The target is a Bacteroidota protein containing an antitoxin domain of the AbiEi family, from a type IV toxin-antitoxin system.

Target sequence: MEIKKKDIAKKLKPGMVFRRENASIWSKAVDRDLKELLEVGTLKKAATGLYYVPRKSVYGVLPPDDKELVAGFLKDPNFLLTSPNNFNTLGLGTTQLYNSKIVYNRKRHGKHTLAGKTFDFRIRHAFPKKLNDLFLFVDLVNNIDYLAENKQLLLQKIKAKAQTLDRTELKKQVLKYGTERTKKFFKTNQLI

Starting sequence of the 63-residue helical minibinder: SEEEDRLFKVFSEWYEDLTEENDDLTPEELYKRSKAEFFEIVEGLGYKGFTLEDFEEYYARVQ

The predicted pose of the binder on its target:
């Protein structure tokens, strides 16, 4: 027999995220095999053409980690996963909490729901490999119009904070990661 | 060019997702939102020199 249902099942591990085309390497009847595994609950659908193996916990069944979902959706490991909630760590008095995540990436644009979680995919030509405070500070300005904060008060705190930072390093981050509106803000206010 | 092909791919995929999820947008709302997002994508890709006329051509191609 060239194709067996168990061949796909042998490749599956809890928390695994994969696409239909990846499964076709393991099966010649991939659509039938996926349908059967979905029906019995071995697999769940994260989005069109994207599948995952549920994880088990003492409290029930869990979806994969966010990074696994995003990597599978993009077919690209090069992205930066963040959230507007991270702006609250900058010490600028922001307090609001948001349910969606932000994915800076090179391939997709727009909002997508993956395994019941909402991700806002934003095309960017540049983003750091890891989140850091200086990037977050610049990105706060990039995102200020999307926040449920007092914008005028926050802008005042941003200006004050900017004056305490290394001007050369701040300028590098603004020029590399800032939107045109963000660059204009920093230049017009003589912060860089 | 590579930039034009990549821009169209990203924009057209976004447009398809938007219209599949939002069947109640008026033509005016769809146009205005598409224009705003086209230039967001252009900036995000780091591309320069795309104009309103370029947007109009790409928008026509996804109709």
């Amino acid at each position: 027999m060239e194709i067996k249902k168990k061949d796909i099942a042998k490749k599956l591990k809890p928390g695994m995220v994969f696409r239909r085309e990846n499964a076709s390497i393991w099966s010649k009847a991939v659509d039938r095999d996926l349908k059967e595994l979905l029906e019995v609950g071995t697999l769940k659908k994260a989005a069109t053409g994207l599948y995952y193996v549920p994880r088990k916990s003492v409290y029930g069944v869990l979806p994969p980690d966010d990074k696994e979902l995003v990597a599978g959706f993009l077919k690209d490991p090069n992205f930066l996963l963040t959230s507007p909630n991270n702006f609250n760590t900058l010490g600028l008095g922001t307090t609001q909490l948001y349910n969606s995540k932000i994915v800076y990436n090179r391939k997709r644009h727009g909002k997508h729901t993956l395994a019941g979680k909402t991700f806002d995919f934003r095309i960017r030509h540049a983003f750091p490999k890891k989140l850091n405070d200086l990037f977050l500070f610049v990105d706060l300005v990039n995102n200020i119009d999307y926040l449920a904060e007092n914008k005028q008060l926050l802008l005042q705190k941003i200006k004050a904070k900017a004056q305490t930072l290394d001007r050369t390093e701040l300028k590098k981050q603004v020029l590399k990661y800032g939107t045109e509106r963000t660059k204009k803000f920093f230049k017009t206010n003589q912060l860089i | 060019s590579e930039e034009e092909d990549r821009l169209f791919k990203v924009f057209s995929e976004w447009y398809e997702d938007l219209t599949e999820e939002n069947d109640d947008l008026t033509p005016e709302e769809l146009y205005k939102r598409s224009k705003a997002e086209f230039f967001e994508i252009v900036e995000g890709l780091g591309y320069k020199g795309f104009t309103l006329e370029d947007f109009e051509e790409y928008y026509a191609r996804v109709q």

The site spans target loop residues R106 to H109, strand residues K111, H112 and I123, and the neighbouring R124 and H125, with Y146, T179 and E180 nearby. It is rich in basic side chains and histidines. Residues numbered 63 or below belong to the binder, and higher numbers to the target.

All structures and binding effects here come from a prediction model, so they are plausible estimates rather than measurements. Each step is built on, and compared with, the running best.

## Step 1: L45F

L45F is predicted to bind better. In the binder's second helix, both leucine and phenylalanine rest against target I123, and the larger ring may cover this hydrophobic side chain more fully. The gain comes even though binder R6 loses a hydrogen bond to the R106 backbone, E43 leaves T179, and K48 loses its salt bridge to E180. F45 is carried forward.

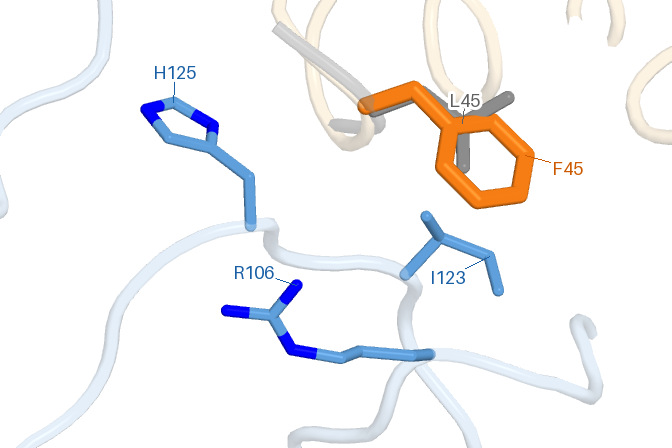
L45F near R106, I123 and H125, with the old side chain gray, the new one orange and target residues blue. Dashes in these pictures mark polar contacts in a single prediction; the description keeps to bonds found in a majority of the models.

## Step 2: E13Q and D23P

With E13Q and D23P, the modelled interaction gets stronger. In the first helix, position 13 trades a salt bridge with target R108 for neutral packing against it. Position 23 lies in a loop with no lasting target contact, where proline might stiffen the binder. Elsewhere, K48 regains its bridge to E180, while E43 stops packing there. Neither replacement can be credited alone, and both are kept.

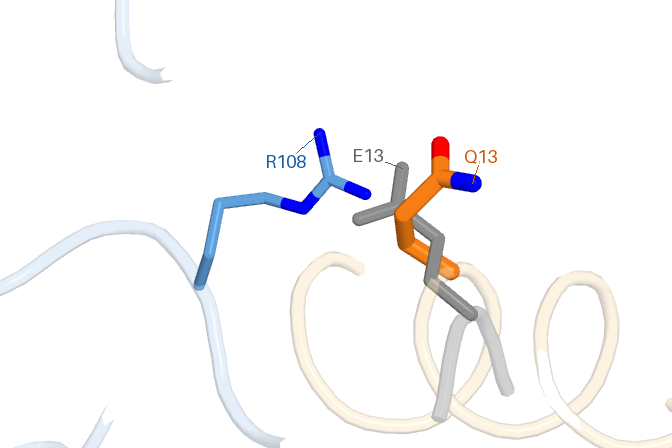
E13Q beside target R108.

## Step 3: Q13M, E21D, G44K and F45P

Together, Q13M, E21D, G44K and F45P rank far lower, and the model cannot place the binder reliably. Previously, Q13 lay against target R108, E21 grazed H112, G44 hydrogen-bonded to H125 and F45 covered I123. Proline tends to disrupt helices, and lysine adds bulk where the two backbones meet. Either could be responsible, and the set is discarded.

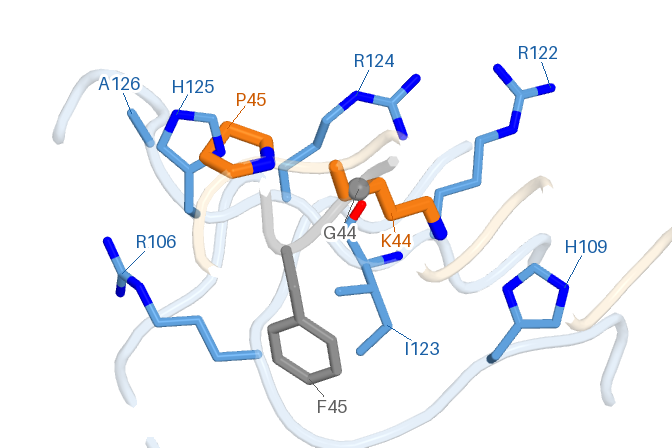
G44K and F45P superimposed on the earlier pose, near target R106, H109 and R122 to A126.

## Step 4: E43D and F45L

The pair E43D and F45L is predicted to be tolerated, ranking about level. The shorter acid in the second helix keeps the hydrogen bond to the target E180 backbone and touches T179 and E180, although it sits near a like charge. Leucine still meets I123. Binder R6 and D17 gain hydrogen bonds, while K48 approaches the similarly charged K183. Gains and costs may cancel, and the running best stays.

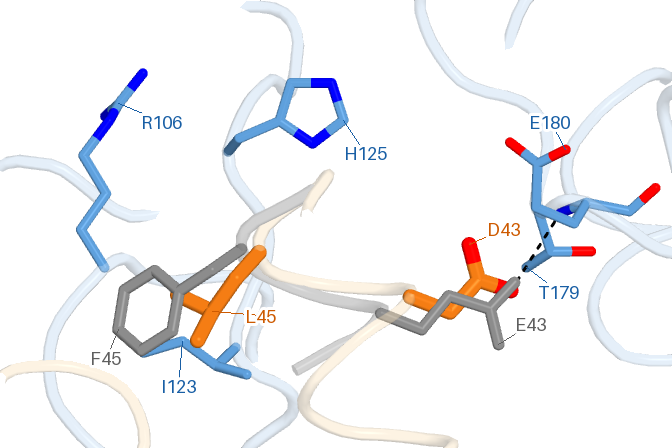
E43D and F45L with target R106, I123, H125, T179 and E180.

## Step 5: E37M

E37M is predicted to destabilize the complex severely. The glutamate, in the second helix, hydrogen-bonded to target H109, whereas methionine only leans against it. Binder E40 picks up a hydrogen bond to H109, but W14 loses contact with the ring. This histidine may prefer polar company at position 37, or methionine may disturb how its neighbours fit. E37 is retained.

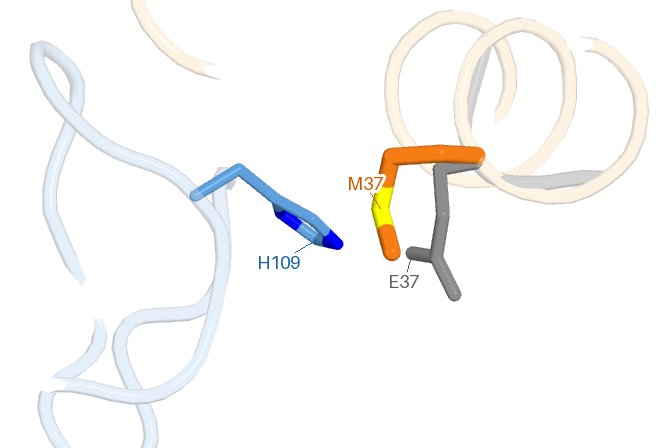
E37M next to target H109.

## Step 6: E21L, E40R, I41L and F45L

The variant with E21L, E40R, I41L and F45L is predicted to bind much worse. L21 only brushes target K111, R40 hydrogen-bonds to Y146, and the leucines at 41 and 45 preserve contact with H109 and I123. These contacts do not explain the drop. One possibility is charge, since removing two acids and adding an arginine suits a basic surface poorly. None is adopted.

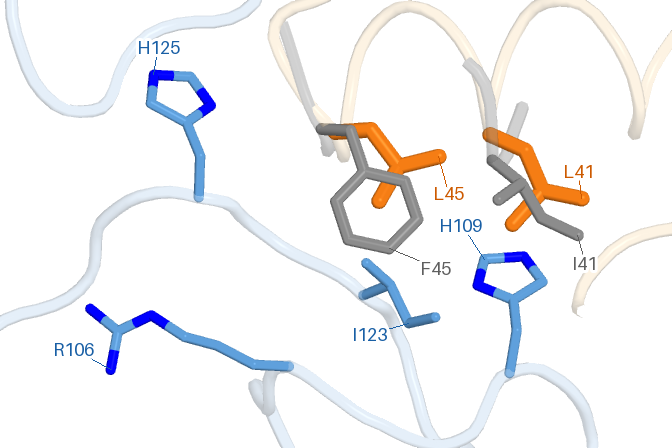
F45L and I41L among target R106, H109, I123 and H125.

## Step 7: V10M, Q13F, E21Q and E37V

Combining V10M, Q13F, E21Q and E37V is predicted to be very damaging, leaving no dependable binding arrangement. Bulkier groups replace V10, which touched target I123, and Q13, which touched R108. Valine cannot reproduce the E37 hydrogen bond to H109, while position 21 had little contact to lose. The cause cannot be separated, and the running best is unchanged.

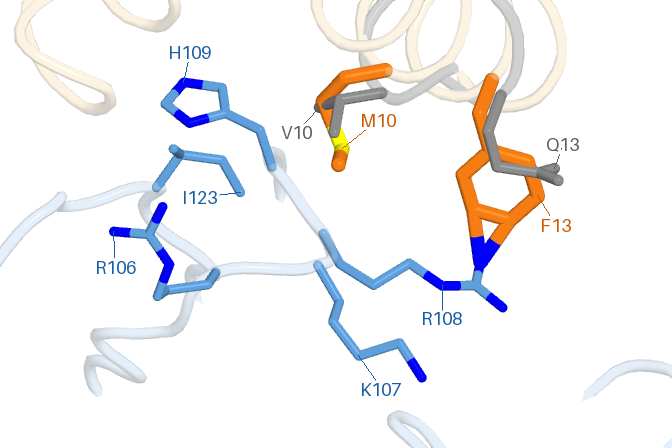
V10M and Q13F near target R106 to H109 and I123.

## Step 8: W14A, E21Q, E43D and G46A

The set W14A, E21Q, E43D and G46A is predicted to be advantageous. In the first helix, alanine still reaches target H109 despite being far smaller than tryptophan, and Q21 hydrogen-bonds to the K111 backbone. Loop residue A46 sits against H125, which glycine hardly reached. D43 gives up the hydrogen bond to E180 and keeps only a glancing contact.

The neighbours adjust too. Binder D17 gains a hydrogen bond to H112, I41 reaches I123, and E40 takes over from E37 in hydrogen-bonding to H109. G44 loses one hydrogen bond to H125 but keeps the one between backbones. Removing the tryptophan may let the helices settle differently, though no replacement is isolated. All four are carried forward.

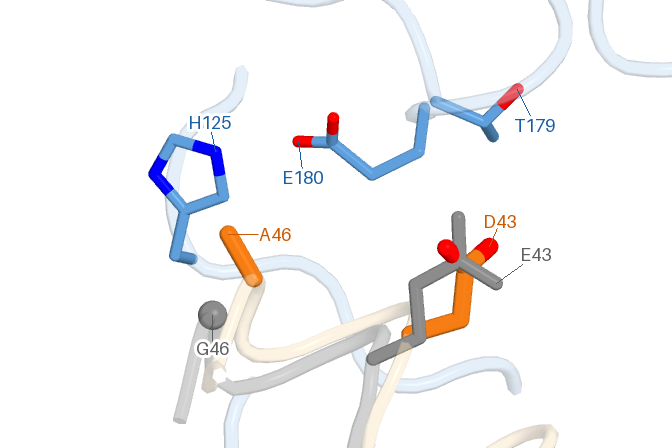
E43D and G46A with target H125, T179 and E180.

## Step 9: D17Q and K48L

After D17Q and K48L, the modelled interaction gets much weaker, and the binder's position becomes uncertain. D17, in the first helix, formed a salt bridge with target R108 and a hydrogen bond with H112. Loop residue K48 paired with E180. Neutral side chains can form neither salt bridge, which plausibly explains the decline. Both charges are retained.

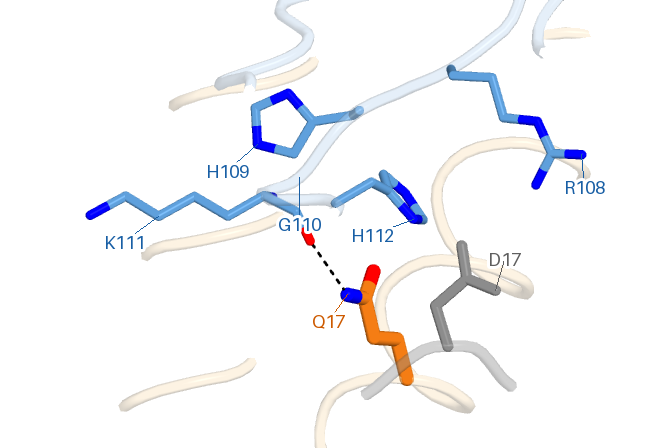
D17Q beside target R108 to H112.

## Step 10: F45E and K48F

F45E with K48F ranks far lower. The phenylalanine at 45 lay against target R106 and I123. Glutamate forms a salt bridge with the former but brings a charge beside the hydrophobic latter. F48 touches E180 without pairing with its charge, and binder A14 leaves H109. The new bridge apparently cannot repay these costs, and the pair is dropped.

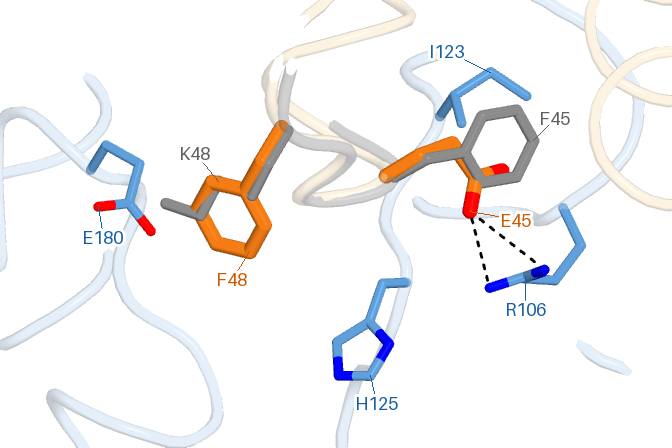
F45E and K48F near target R106, I123, H125 and E180.

## Step 11: D43G

D43G alone is predicted to be highly damaging. The aspartate only skimmed target T179 and E180, and glycine has no persistent contact, so little is lost directly. However, binder K48 also loses its bridge to E180. Glycine may loosen the end of the second helix and displace the following loop. D43 stays.

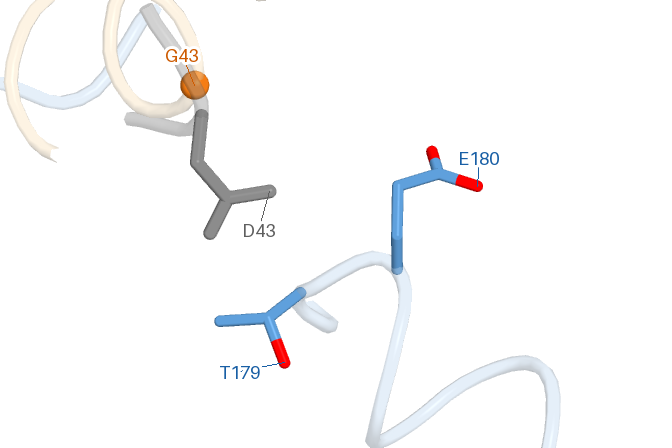
D43G opposite target T179 and E180.

## Step 12: V10G, A14W, E37S and Y58F

With V10G, A14W, E37S and Y58F, the design is predicted to bind far worse. G10 largely gives up valine's contact with target K107 and I123, and S37 scarcely reaches H109. The restored tryptophan touches H109, while position 58, in the third helix, stays off the interface. Binder F45 also leaves R106. Thinner packing is a likely contributor, and the set is rejected.

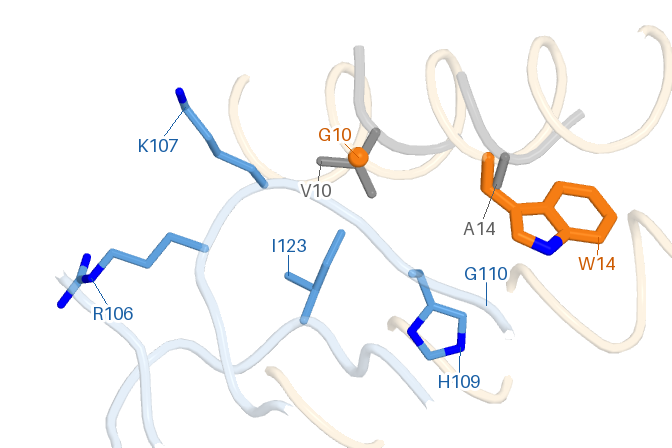
V10G and A14W near target R106, K107, H109, G110 and I123.

## Step 13: D17E

D17E is predicted to destabilize the complex greatly. Glutamate keeps the salt bridge to target R108 and both the hydrogen bond and packing with H112. The visible loss is elsewhere, as binder A14 parts from H109. The extra methylene may push the first helix outward, suggesting that length matters here even when charge is preserved. D17 remains.

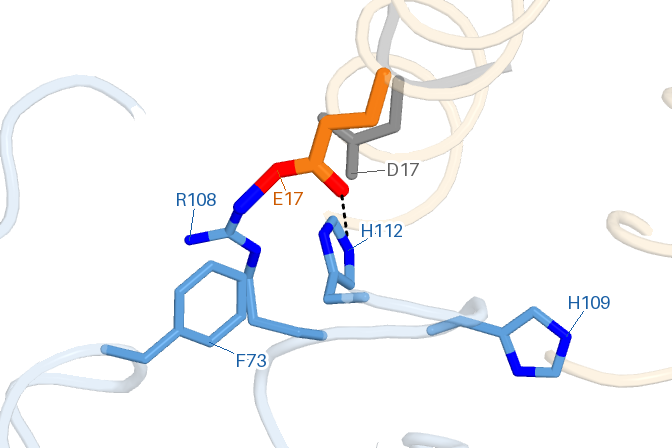
D17E with target F73, R108, H109 and H112.

## Step 14: G44A

The single replacement G44A ranks much lower. Alanine touches target I123 and R124, but the backbone hydrogen bond to H125 disappears. Binder Q21 and D43 find new polar partners in H112 and R181, while V10 loses K107 and both A14 and E37 lose H109. Even a methyl group seems enough to shift the binder, so glycine is kept.

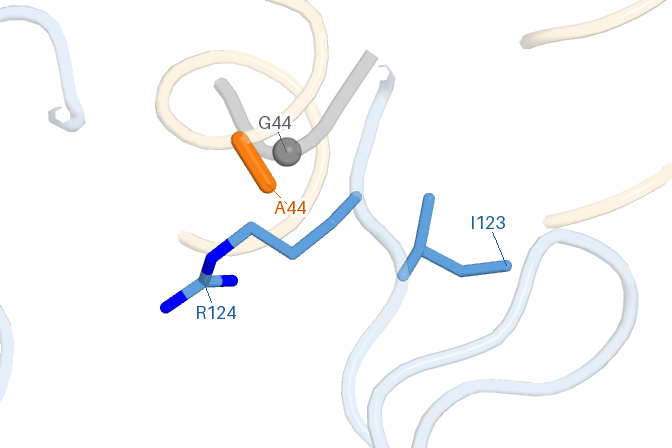
G44A against target I123 and R124.

## Step 15: Q13A and D43N

Q13A and D43N make the modelled interaction much weaker. Alanine hardly reaches target R108, where glutamine made good contact. N43 grazes T179 and E180 much as aspartate did, yet the K48 salt bridge is lost, as is A14's contact with H109. Either the shorter side chain or the missing charge could contribute. Neither replacement is kept.

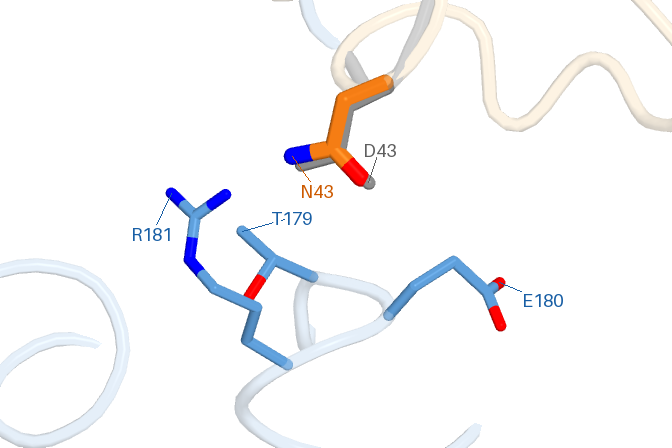
D43N near target T179, E180 and R181.

## Step 16: R6D and G44R

The R6D and G44R variant is predicted to bind much worse, with no trustworthy placement on the target. R6, in the first helix, has no stable target contact in the running best, whereas G44 bonds to the H125 backbone. Given the result with alanine, crowding by arginine at 44 is the likelier cause. The running best stands.

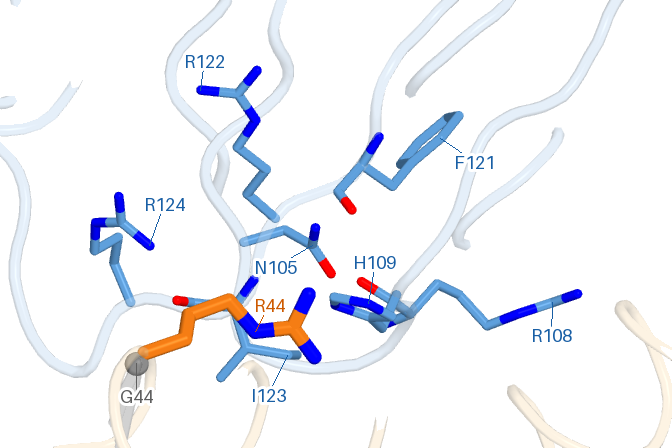
G44R overlaid on the earlier pose, near target R108, H109 and F121 to R124.

## Step 17: V10A, D17N, E40R and K48Y

V10A, D17N, E40R and K48Y together are predicted to be severely damaging, and the model settles on no reliable complex. The set shrinks the side chain facing target K107 and I123, neutralizes the partners of R108 and E180, and reverses the charge beside H109. Any of these could matter, and none is adopted.

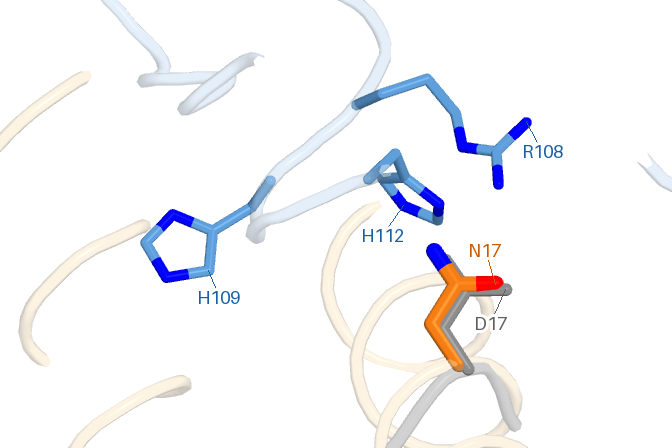
D17N superimposed on the earlier pose, beside target R108, H109 and H112.

## What the predictions favor

The overall best is the design from step 8, carrying E13Q, W14A, E21Q, D23P, E43D, L45F and G46A. It is predicted to bind far better than the start, and its interface is modelled with confidence.

Final sequence: SEEEDRLFKVFSQAYEDLTEQNPDLTPEELYKRSKAEFFEIVDGFAYKGFTLEDFEEYYARVQ

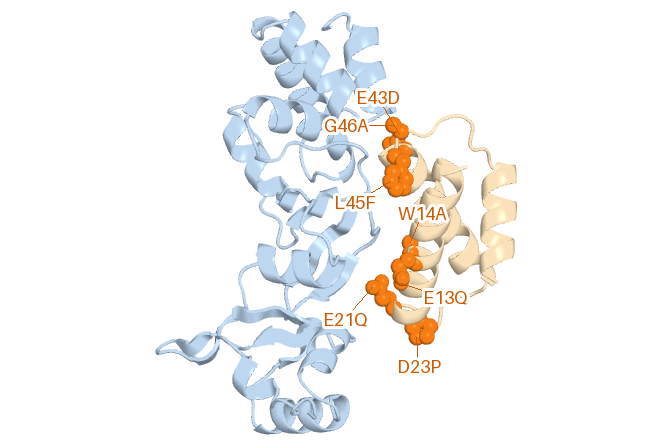
The final complex, with the target pale blue, the binder pale orange and side chains that differ from the start as orange spheres.

The predictions favor a hydrophobic patch of binder V10, I41 and F45 around target I123. Target H109 is surrounded by the small A14, I41 and the acids E37 and E40. Aspartate at 17 links R108 to H112, and glycine at 44 lets the binder's backbone meet that of H125. At the edges, Q13 lies along R108, Q21 bonds to the K111 backbone, A46 touches H125 and K48 pairs with E180, although these residues were never varied alone.

The clearest things to avoid, each predicted to be damaging by itself, are a longer acid at 17, methionine at 37, glycine at 43 and even a methyl side chain at 44. Adding positive charge against this basic site also looks unfavorable, though that evidence comes only from combined replacements. Above all, the predictions favor side chains sized to keep both helices seated, since new contacts can come with a poorer overall fit.